The binder covers a mostly helical surface of a Vibrio HEPN AbiU2-like domain-containing protein, where aromatic and aliphatic side chains lie beside an acidic loop. It is a 90-residue minibinder that meets this target with two helices.

Target sequence: MEHSNEEIKGRLCLWYFAVEQCCKLLDLYAREPVVAPGSYNEGEIKLVRDSSIELAIIYFCQIVNNGNSDSECVASNSREFRQQYWRPWVNFAIDDSEVSYFDETVELIKRARDQMLGHADGRAFEVEHVGPMTVAKQYRQSWKDIDIEFWTNATKSLRSSFGDYVRTIS

Starting binder: MSRRDREIEEVALEQRRSAKRGARARQAQIDAELARELRRIEASGLSEEEKARLSEEVRLVALLQKVNVIIAFSSVSDAIRARAEELKRQ

Computed backbone of the complex, before any changes:
């Protein structure tokens, strides 16, 4: 399907925004907290860090998952549109030797997003037998298999591929 | 993998990296041209509203030119990869 320049710009702007947010959130996830003594406990710090990575997953999936647009100013985020505009961006930003690993990472990110939405996936729970009882022990962290350092570096490469586009439009 | 296959892959990798360097140089050129156009618009006698409209238009053109550079690179990269596979089959 052919798109107008405004439709293309609209979707690219949303992709840039998502990539920029991912970069910020992944940096926040990696950062050692600097907090005043007594201001936050370890559980609260973990909650902030876990929330950062979960939100990064949500933003990234705005790029890689299908998405319809109700706006005539923004192209729908179809598989065909991503093949035309996203795939070349990935091929440009990611070294050839790493593209397959990037695609595997994207699949893990998409799975993590699905698990976060509360889909009934038996593998998201660990079960433990305690005598005659079976109990769910704890939720499995949905992002545990994602190579966070690689993903962080890849999103930084994606951000830099178009120079300072976000700066030029704001 | 044979020694010949490794040599073919090494040449293809360098060709793709060289093409990527060219694409990055072209994007830098597009940004330099954009900067000149923006300075020309700011120096014009146009109203502030017209300056803003034209500035947005030239930024859009530059964005689309940079996107086209990346699409062209991806096409060249695919062609290099395909040639390398053909050579390994010979």
């Amino acid at each position: 399907m052919e798109h107008s320049n405004e439709e293309i710009k609209g979707r690219l702007c949303l992709w840039y925004f998502a990539v920029e947010q991912c970069c910020k959130l992944l940096d926040l996830y990696a950062r050692e907290p600097v907090v005043a003594p007594g201001s936050y406990n370890e559980g609260e710090i973990k909650l902030v860090r876990d929330s950062s990575i979960e939100l990064a997953i949500i933003y990234f999936c705005q790029i890689v998952n299908n998405g319809n647009s109700d706006s005539e100013c923004v192209a729908s985020n179809s598989r065909e549109f991503r093949q035309q505009y996203w795939r070349p961006w990935v091929n440009f930003a990611i070294d050839d030797s790493e593209v397959s690993y990037f695609d595997e990472t994207v699949e893990l990110i998409k799975r993590a997003r699905d698990q976060m939405l509360g889909h009934a996936d038996g593998r998201a729970f660990e079960v433990e037998h305690v005598g005659p009882m079976t109990v769910a022990k704890q939720y499995r962290q949905s992002w545990k298999d994602i190579d966070i350092e690689f993903w962080t570096n890849a999103t930084k490469s994606l951000r830099s591929s178009f120079g300072d586009y976000v700066r030029t439009i704001s | 993998m044979s020694r010949r296959d490794r040599e073919i892959e090494e040449v293809a990798l360098e060709q793709r990296r060289s093409a990527k360097r060219g694409a990055r140089a072209r994007q830098a050129q597009i940004d330099a041209e954009l900067a000149r156009e923006l300075r020309r618009i700011e120096a014009s006698g146009l109203s502030e509203e017209e300056k803003a409209r034209l500035s947005e238009e030239v930024r859009l053109v530059a964005l689309l030119q940079k996107v086209n550079v990346i699409i062209a690179f991806s096409s060249v990269s695919d062609a290099i990869r395909a040639r390398a596979e053909e050579l390994k089959r010979q």

Structures and outcomes alike are computed rather than measured, with each verdict reflecting how a modelled interface was rated. Every trial makes one substitution in the binder and is compared with the working design, the best so far.

Q: Binder Ile71, on helix 2, rests against target Tyr85 and Pro88. What does p.Ile71Asn do?

A: Predicted binding is about the same, so Ile71 stays. Asparagine only grazes target Gln84 and Pro88, but new contacts from binder Arg59 may offset the lost packing.

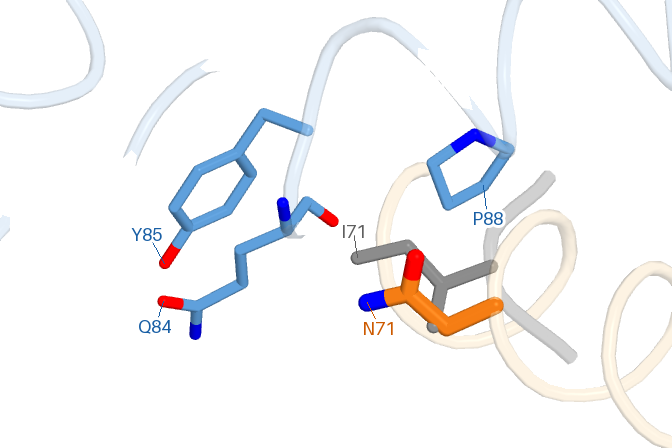
The p.Ile71Asn site, with the old side chain gray, the new one orange, and target Gln84, Tyr85 and Pro88 blue. These views use one predicted model apiece and draw its polar contacts as dashes; only those that persist from model to model count as bonds in the text.

Q: On the same helix, binder Leu64 touches target Asn5. How does p.Leu64Met fare?

A: Predicted binding is much stronger, and Met64 joins the working design. It reaches target Ile8 as well as Asn5, probably because it is longer and more flexible. Binder Arg59 also gains hydrogen bonds to the target backbone.

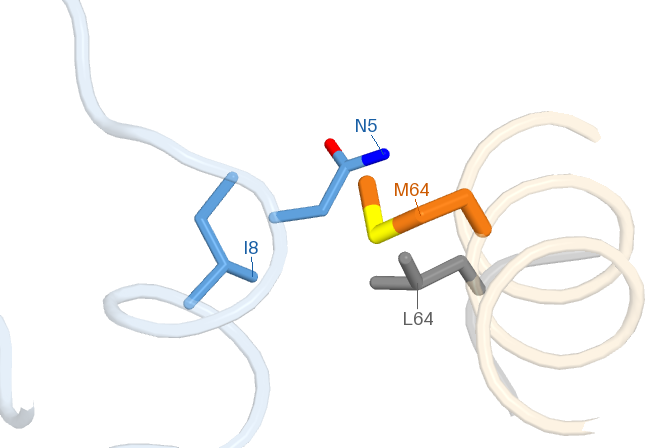
The p.Leu64Met site beside target Asn5 and Ile8.

Q: Binder Arg24, on helix 1, lies against target Phe92. What follows from p.Arg24Pro?

A: Much weaker predicted binding, so Arg24 stays. The binder cannot be placed reliably. Proline lacks the backbone hydrogen that a helix needs and probably distorts this one.

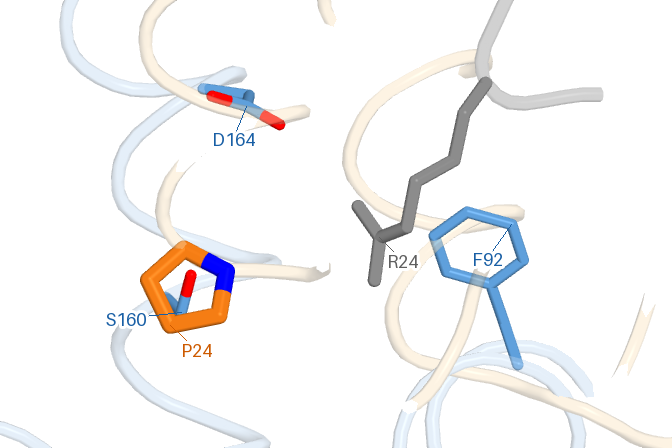
The p.Arg24Pro variant overlaid on the earlier pose, near target Phe92, Ser160 and Asp164.

Q: Binder Met64 spans target Asn5 and Ile8. What about p.Met64Gly?

A: Predicted binding becomes far weaker, and Met64 is kept. No dependable arrangement emerges, plausibly because glycine both removes the packing side chain and loosens the helix.

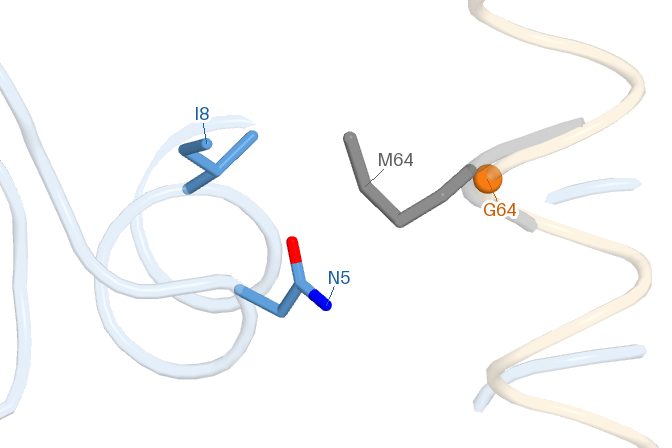
The p.Met64Gly site with target Asn5 and Ile8.

Q: Binder Arg16, on helix 1, packs against Asp96 in the target's loop and forms a salt bridge with it. What does p.Arg16Asp bring?

A: Far weaker predicted binding, and the substitution is dropped. The binder's placement becomes uncertain, likely because a negative charge now faces an acidic loop.

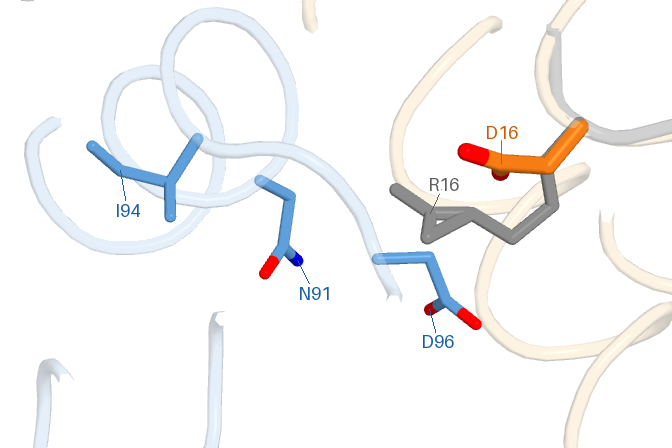
The p.Arg16Asp variant overlaid on the earlier pose, near target Asn91, Ile94 and Asp96.

Q: Binder Leu63, on helix 2, now touches target Lys9, Tyr165 and Ile169. How does p.Leu63Met compare?

A: Predicted binding is stronger, and Met63 is carried forward. It keeps target Lys9 and Ile169 but gives up Tyr165, while binder Arg59 settles against Ile169. A flexible side chain may help its neighbours fit, though the contacts offer no clear explanation.

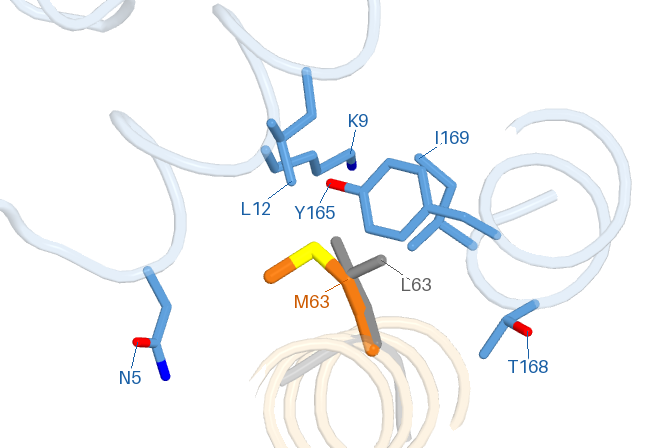
The p.Leu63Met site among target Lys9, Tyr165 and Ile169.

Q: Binder Ile71 still meets target Tyr85 and Pro88. What happens with p.Ile71Leu?

A: Binding is predicted to be much weaker, so Ile71 remains. Leucine touches the same partners, but the binder shifts on the target. Since asparagine is tolerated here, leucine's shape is a likelier cause than any need for hydrophobicity.

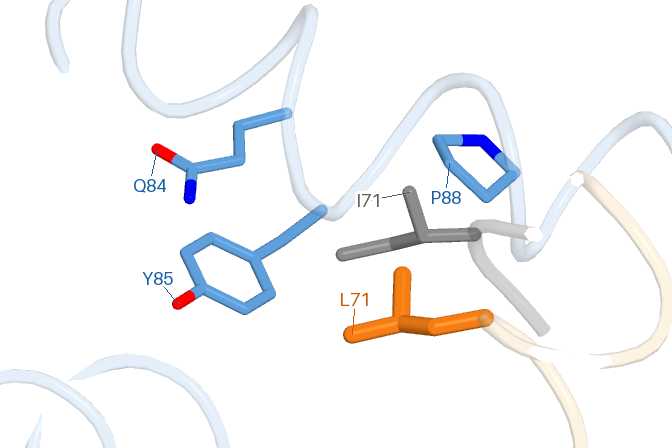
The p.Ile71Leu site with target Gln84, Tyr85 and Pro88.

Q: Binder Val67, on helix 2, sits against target Tyr85 and Tyr165. What comes of p.Val67Lys?

A: Predicted binding is far weaker, and Val67 stays. Lysine keeps only target Tyr85, and binder Met64 loses target Ile8. A long, charged side chain probably fits this aromatic patch poorly.

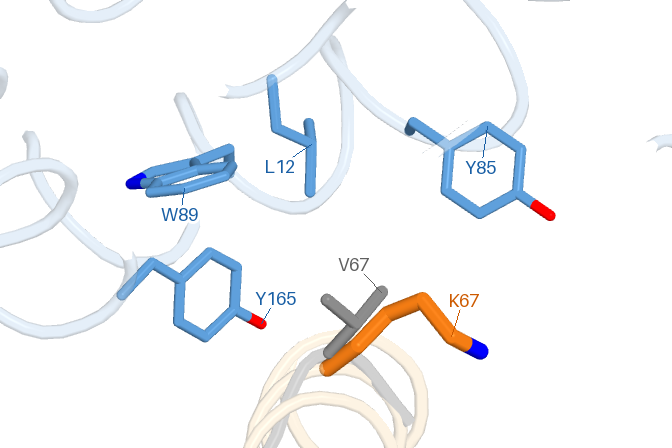
The p.Val67Lys site among target Leu12, Tyr85, Trp89 and Tyr165.

Q: Binder Arg16 retains its packing and salt bridge with target Asp96. What does p.Arg16Val do?

A: It makes predicted binding stronger, and Val16 enters the working design. Valine touches target Asp96 without a salt bridge, while binder Leu13 gains target Ser97 and binder Phe73 gains target Asn91. Apparently positive charge is dispensable here, and a compact, neutral residue may seat the loop better.

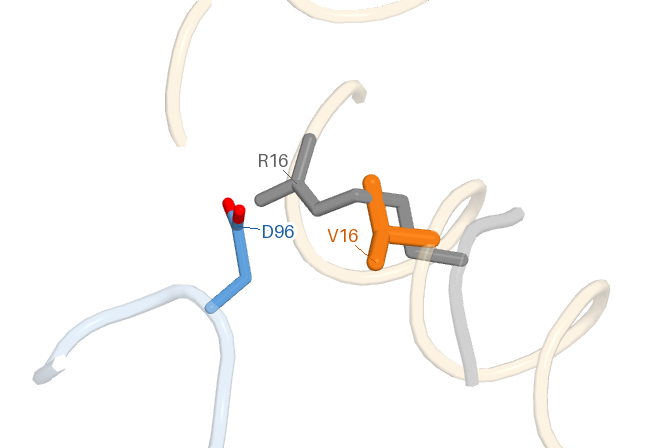
The p.Arg16Val site beside target Asp96.

Q: Binder Phe73, on helix 2, leans on target Asn91 and Phe92. How does p.Phe73Lys turn out?

A: With much weaker predicted binding, it is set aside. The complex has no trustworthy geometry, perhaps because lysine cannot replace the ring's broad nonpolar contact.

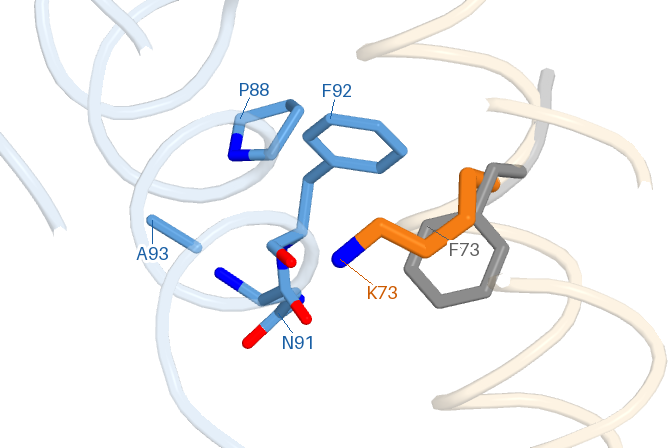
The p.Phe73Lys variant overlaid on the earlier pose, near target Pro88, Asn91 and Phe92.

Q: Binder Ser75, on helix 2, has no lasting contact with the target. What about p.Ser75Ala?

A: Predicted binding hardly moves, and Ser75 stays. Alanine also makes no steady contact, and its preference for helices brings no evident benefit.

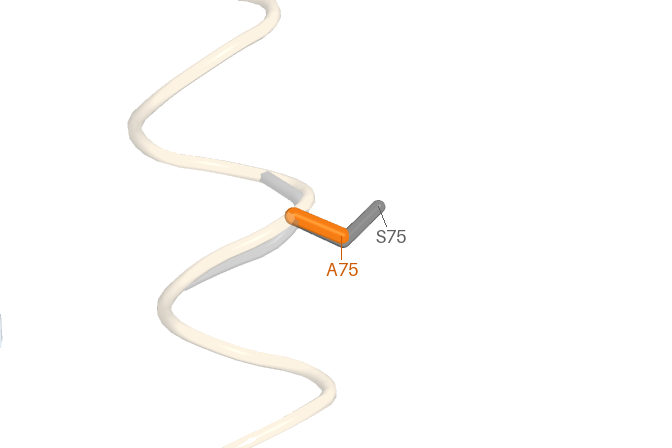
The p.Ser75Ala site, with no target residue close enough to draw.

Q: Binder Val11, on helix 1, also lacks a regular target partner. What follows from p.Val11Thr?

A: Essentially no change in predicted binding, so Val11 remains. Threonine is similar in size and likewise stays off the target, which probably explains the tolerance.

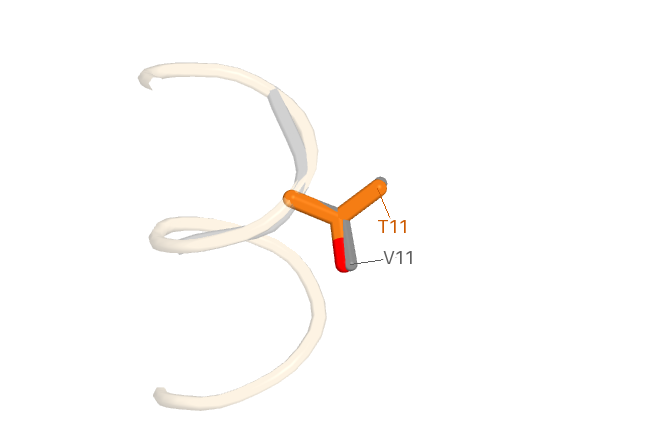
The p.Val11Thr site, with no target residue in drawing range.

Q: Binder Asp31, on helix 1, lies near the like charge of target Asp164. How does p.Asp31Ser fare?

A: Predicted binding is comparable, and Asp31 is kept. Serine merely brushes target Asp164, while binder Leu34 and Arg59 gain contacts. The repulsion it removes seems to cost little.

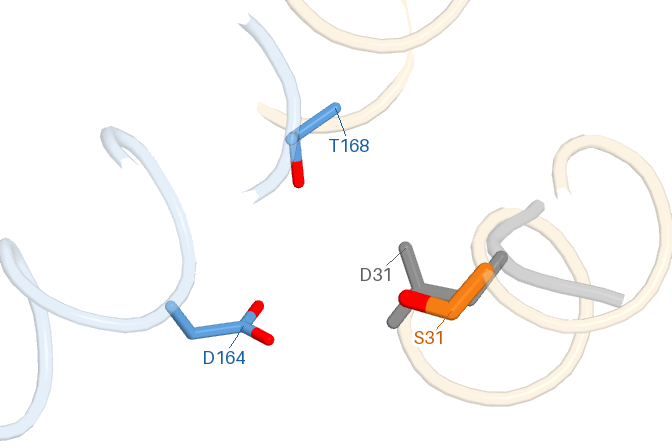
The p.Asp31Ser site near target Asp164 and Thr168.

Q: Binder Ser74, on helix 2, touches target Pro88 and hydrogen-bonds to target Asn91. What does p.Ser74Trp bring?

A: Predicted binding turns far weaker, so Ser74 stays. No convincing placement remains. Tryptophan is probably too bulky for this close approach, and it removes the hydrogen-bonding hydroxyl.

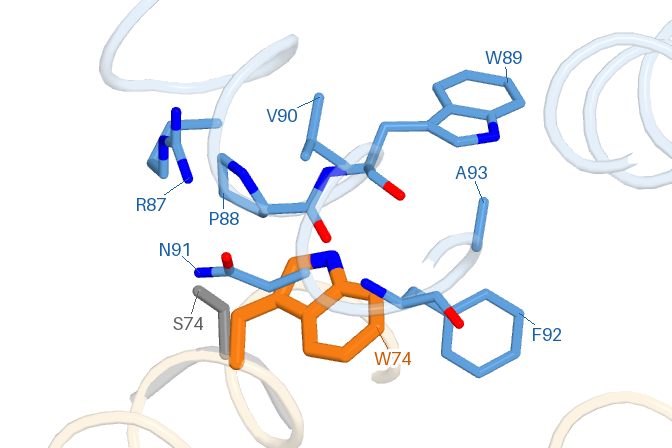
The p.Ser74Trp variant overlaid on the earlier pose, near target Pro88, Asn91 and Phe92.

Q: Binder Ala23, on helix 1, only just reaches target Phe92. What happens with p.Ala23Val?

A: Predicted binding holds level, and Ala23 remains. Valine does pack against target Phe92, but binder Ile70 loses target Tyr165, so gains and losses may cancel.

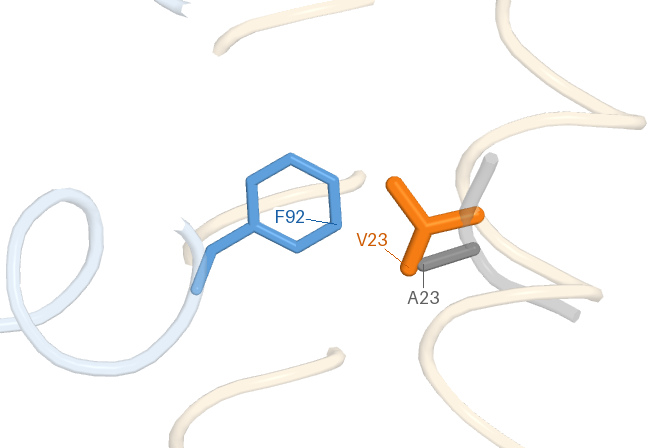
The p.Ala23Val site beside target Phe92.

Q: Binder Leu13, on helix 1, lies along target Asp96 and Ser97. How does p.Leu13Tyr compare?

A: The two are about equal in predicted binding, so Leu13 stays. Tyrosine keeps both contacts and adds packing and a hydrogen bond with target Asp95. Binder Arg17 loses its salt bridge to that residue, suggesting an even trade.

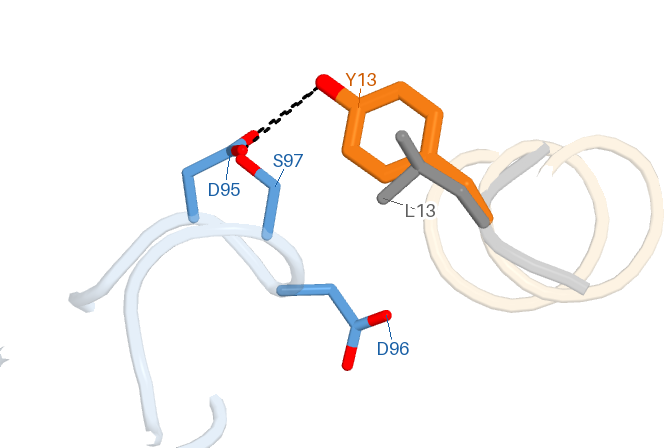
The p.Leu13Tyr site with target Asp95, Asp96 and Ser97.

Q: Binder Glu56, on helix 2, sits close to another negative charge, target Glu6. What comes of p.Glu56Arg?

A: Predicted binding is much weaker, and Glu56 is retained. Arginine finds no steady partner, the binder shifts, and its Ile70 loses target Tyr165. Target Lys9, which pairs with binder Glu56 in the starting design, might repel arginine, but the contacts leave the cause open.

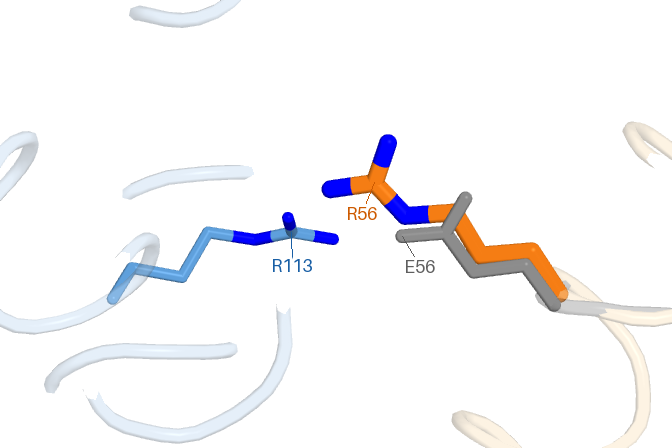
The p.Glu56Arg site with target Arg113, the old binder overlaid on the new pose.

Q: Binder Arg81, on helix 2, forms a salt bridge with target Asp96. What does p.Arg81Lys do?

A: It leaves predicted binding about unchanged, and Arg81 stays. Lysine keeps the bridge and packs against the same aspartate, so either positive side chain seems to serve.

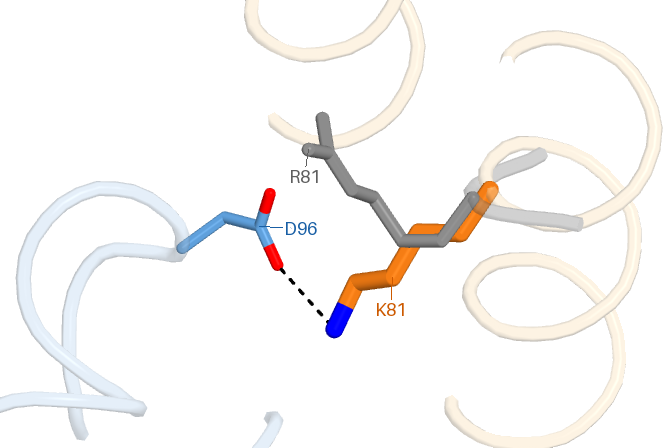
The p.Arg81Lys site beside target Asp96.

The best design overall is p.Arg16Val/p.Leu63Met/p.Leu64Met, with much stronger predicted binding than the start.

Its sequence: MSRRDREIEEVALEQVRSAKRGARARQAQIDAELARELRRIEASGLSEEEKARLSEEVRLVAMMQKVNVIIAFSSVSDAIRARAEELKRQ

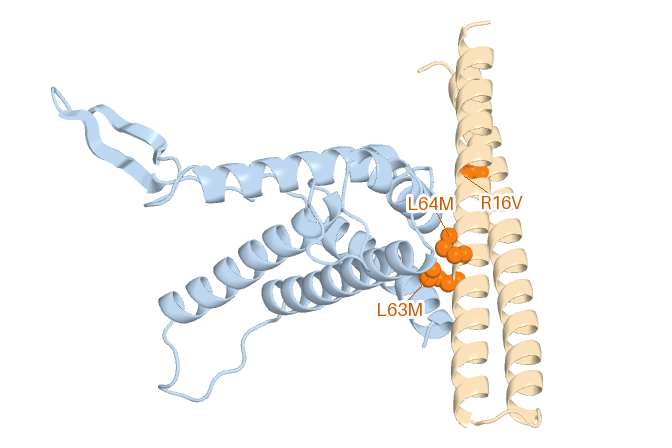
The whole final complex, with the target pale blue, the binder pale orange, and binder Val16, Met63 and Met64 as orange spheres.

The predictions favor a largely nonpolar face on binder helix 2. Methionine is preferred to leucine at 64, against target Asn5 and Ile8, and by a smaller margin at 63, against target Lys9 and Ile169. Binder Val67, Ile70, Ile71 and Phe73 cover the patch formed by target Tyr85, Pro88, Phe92 and Tyr165, with a small serine at 74 bonding to target Asn91. At the target's acidic loop, they favor neutral valine at binder position 16, while binder Arg17 and a positive residue at 81 supply salt bridges. Binder positions 11, 13, 23, 31 and 75 tolerate the alternatives tried.

The choices to avoid in the binder, all with much weaker predicted binding, are the helix-disrupting proline at 24 and glycine at 64, lysine at 67 or 73, tryptophan at 74, leucine at 71, aspartate at 16 and arginine at 56.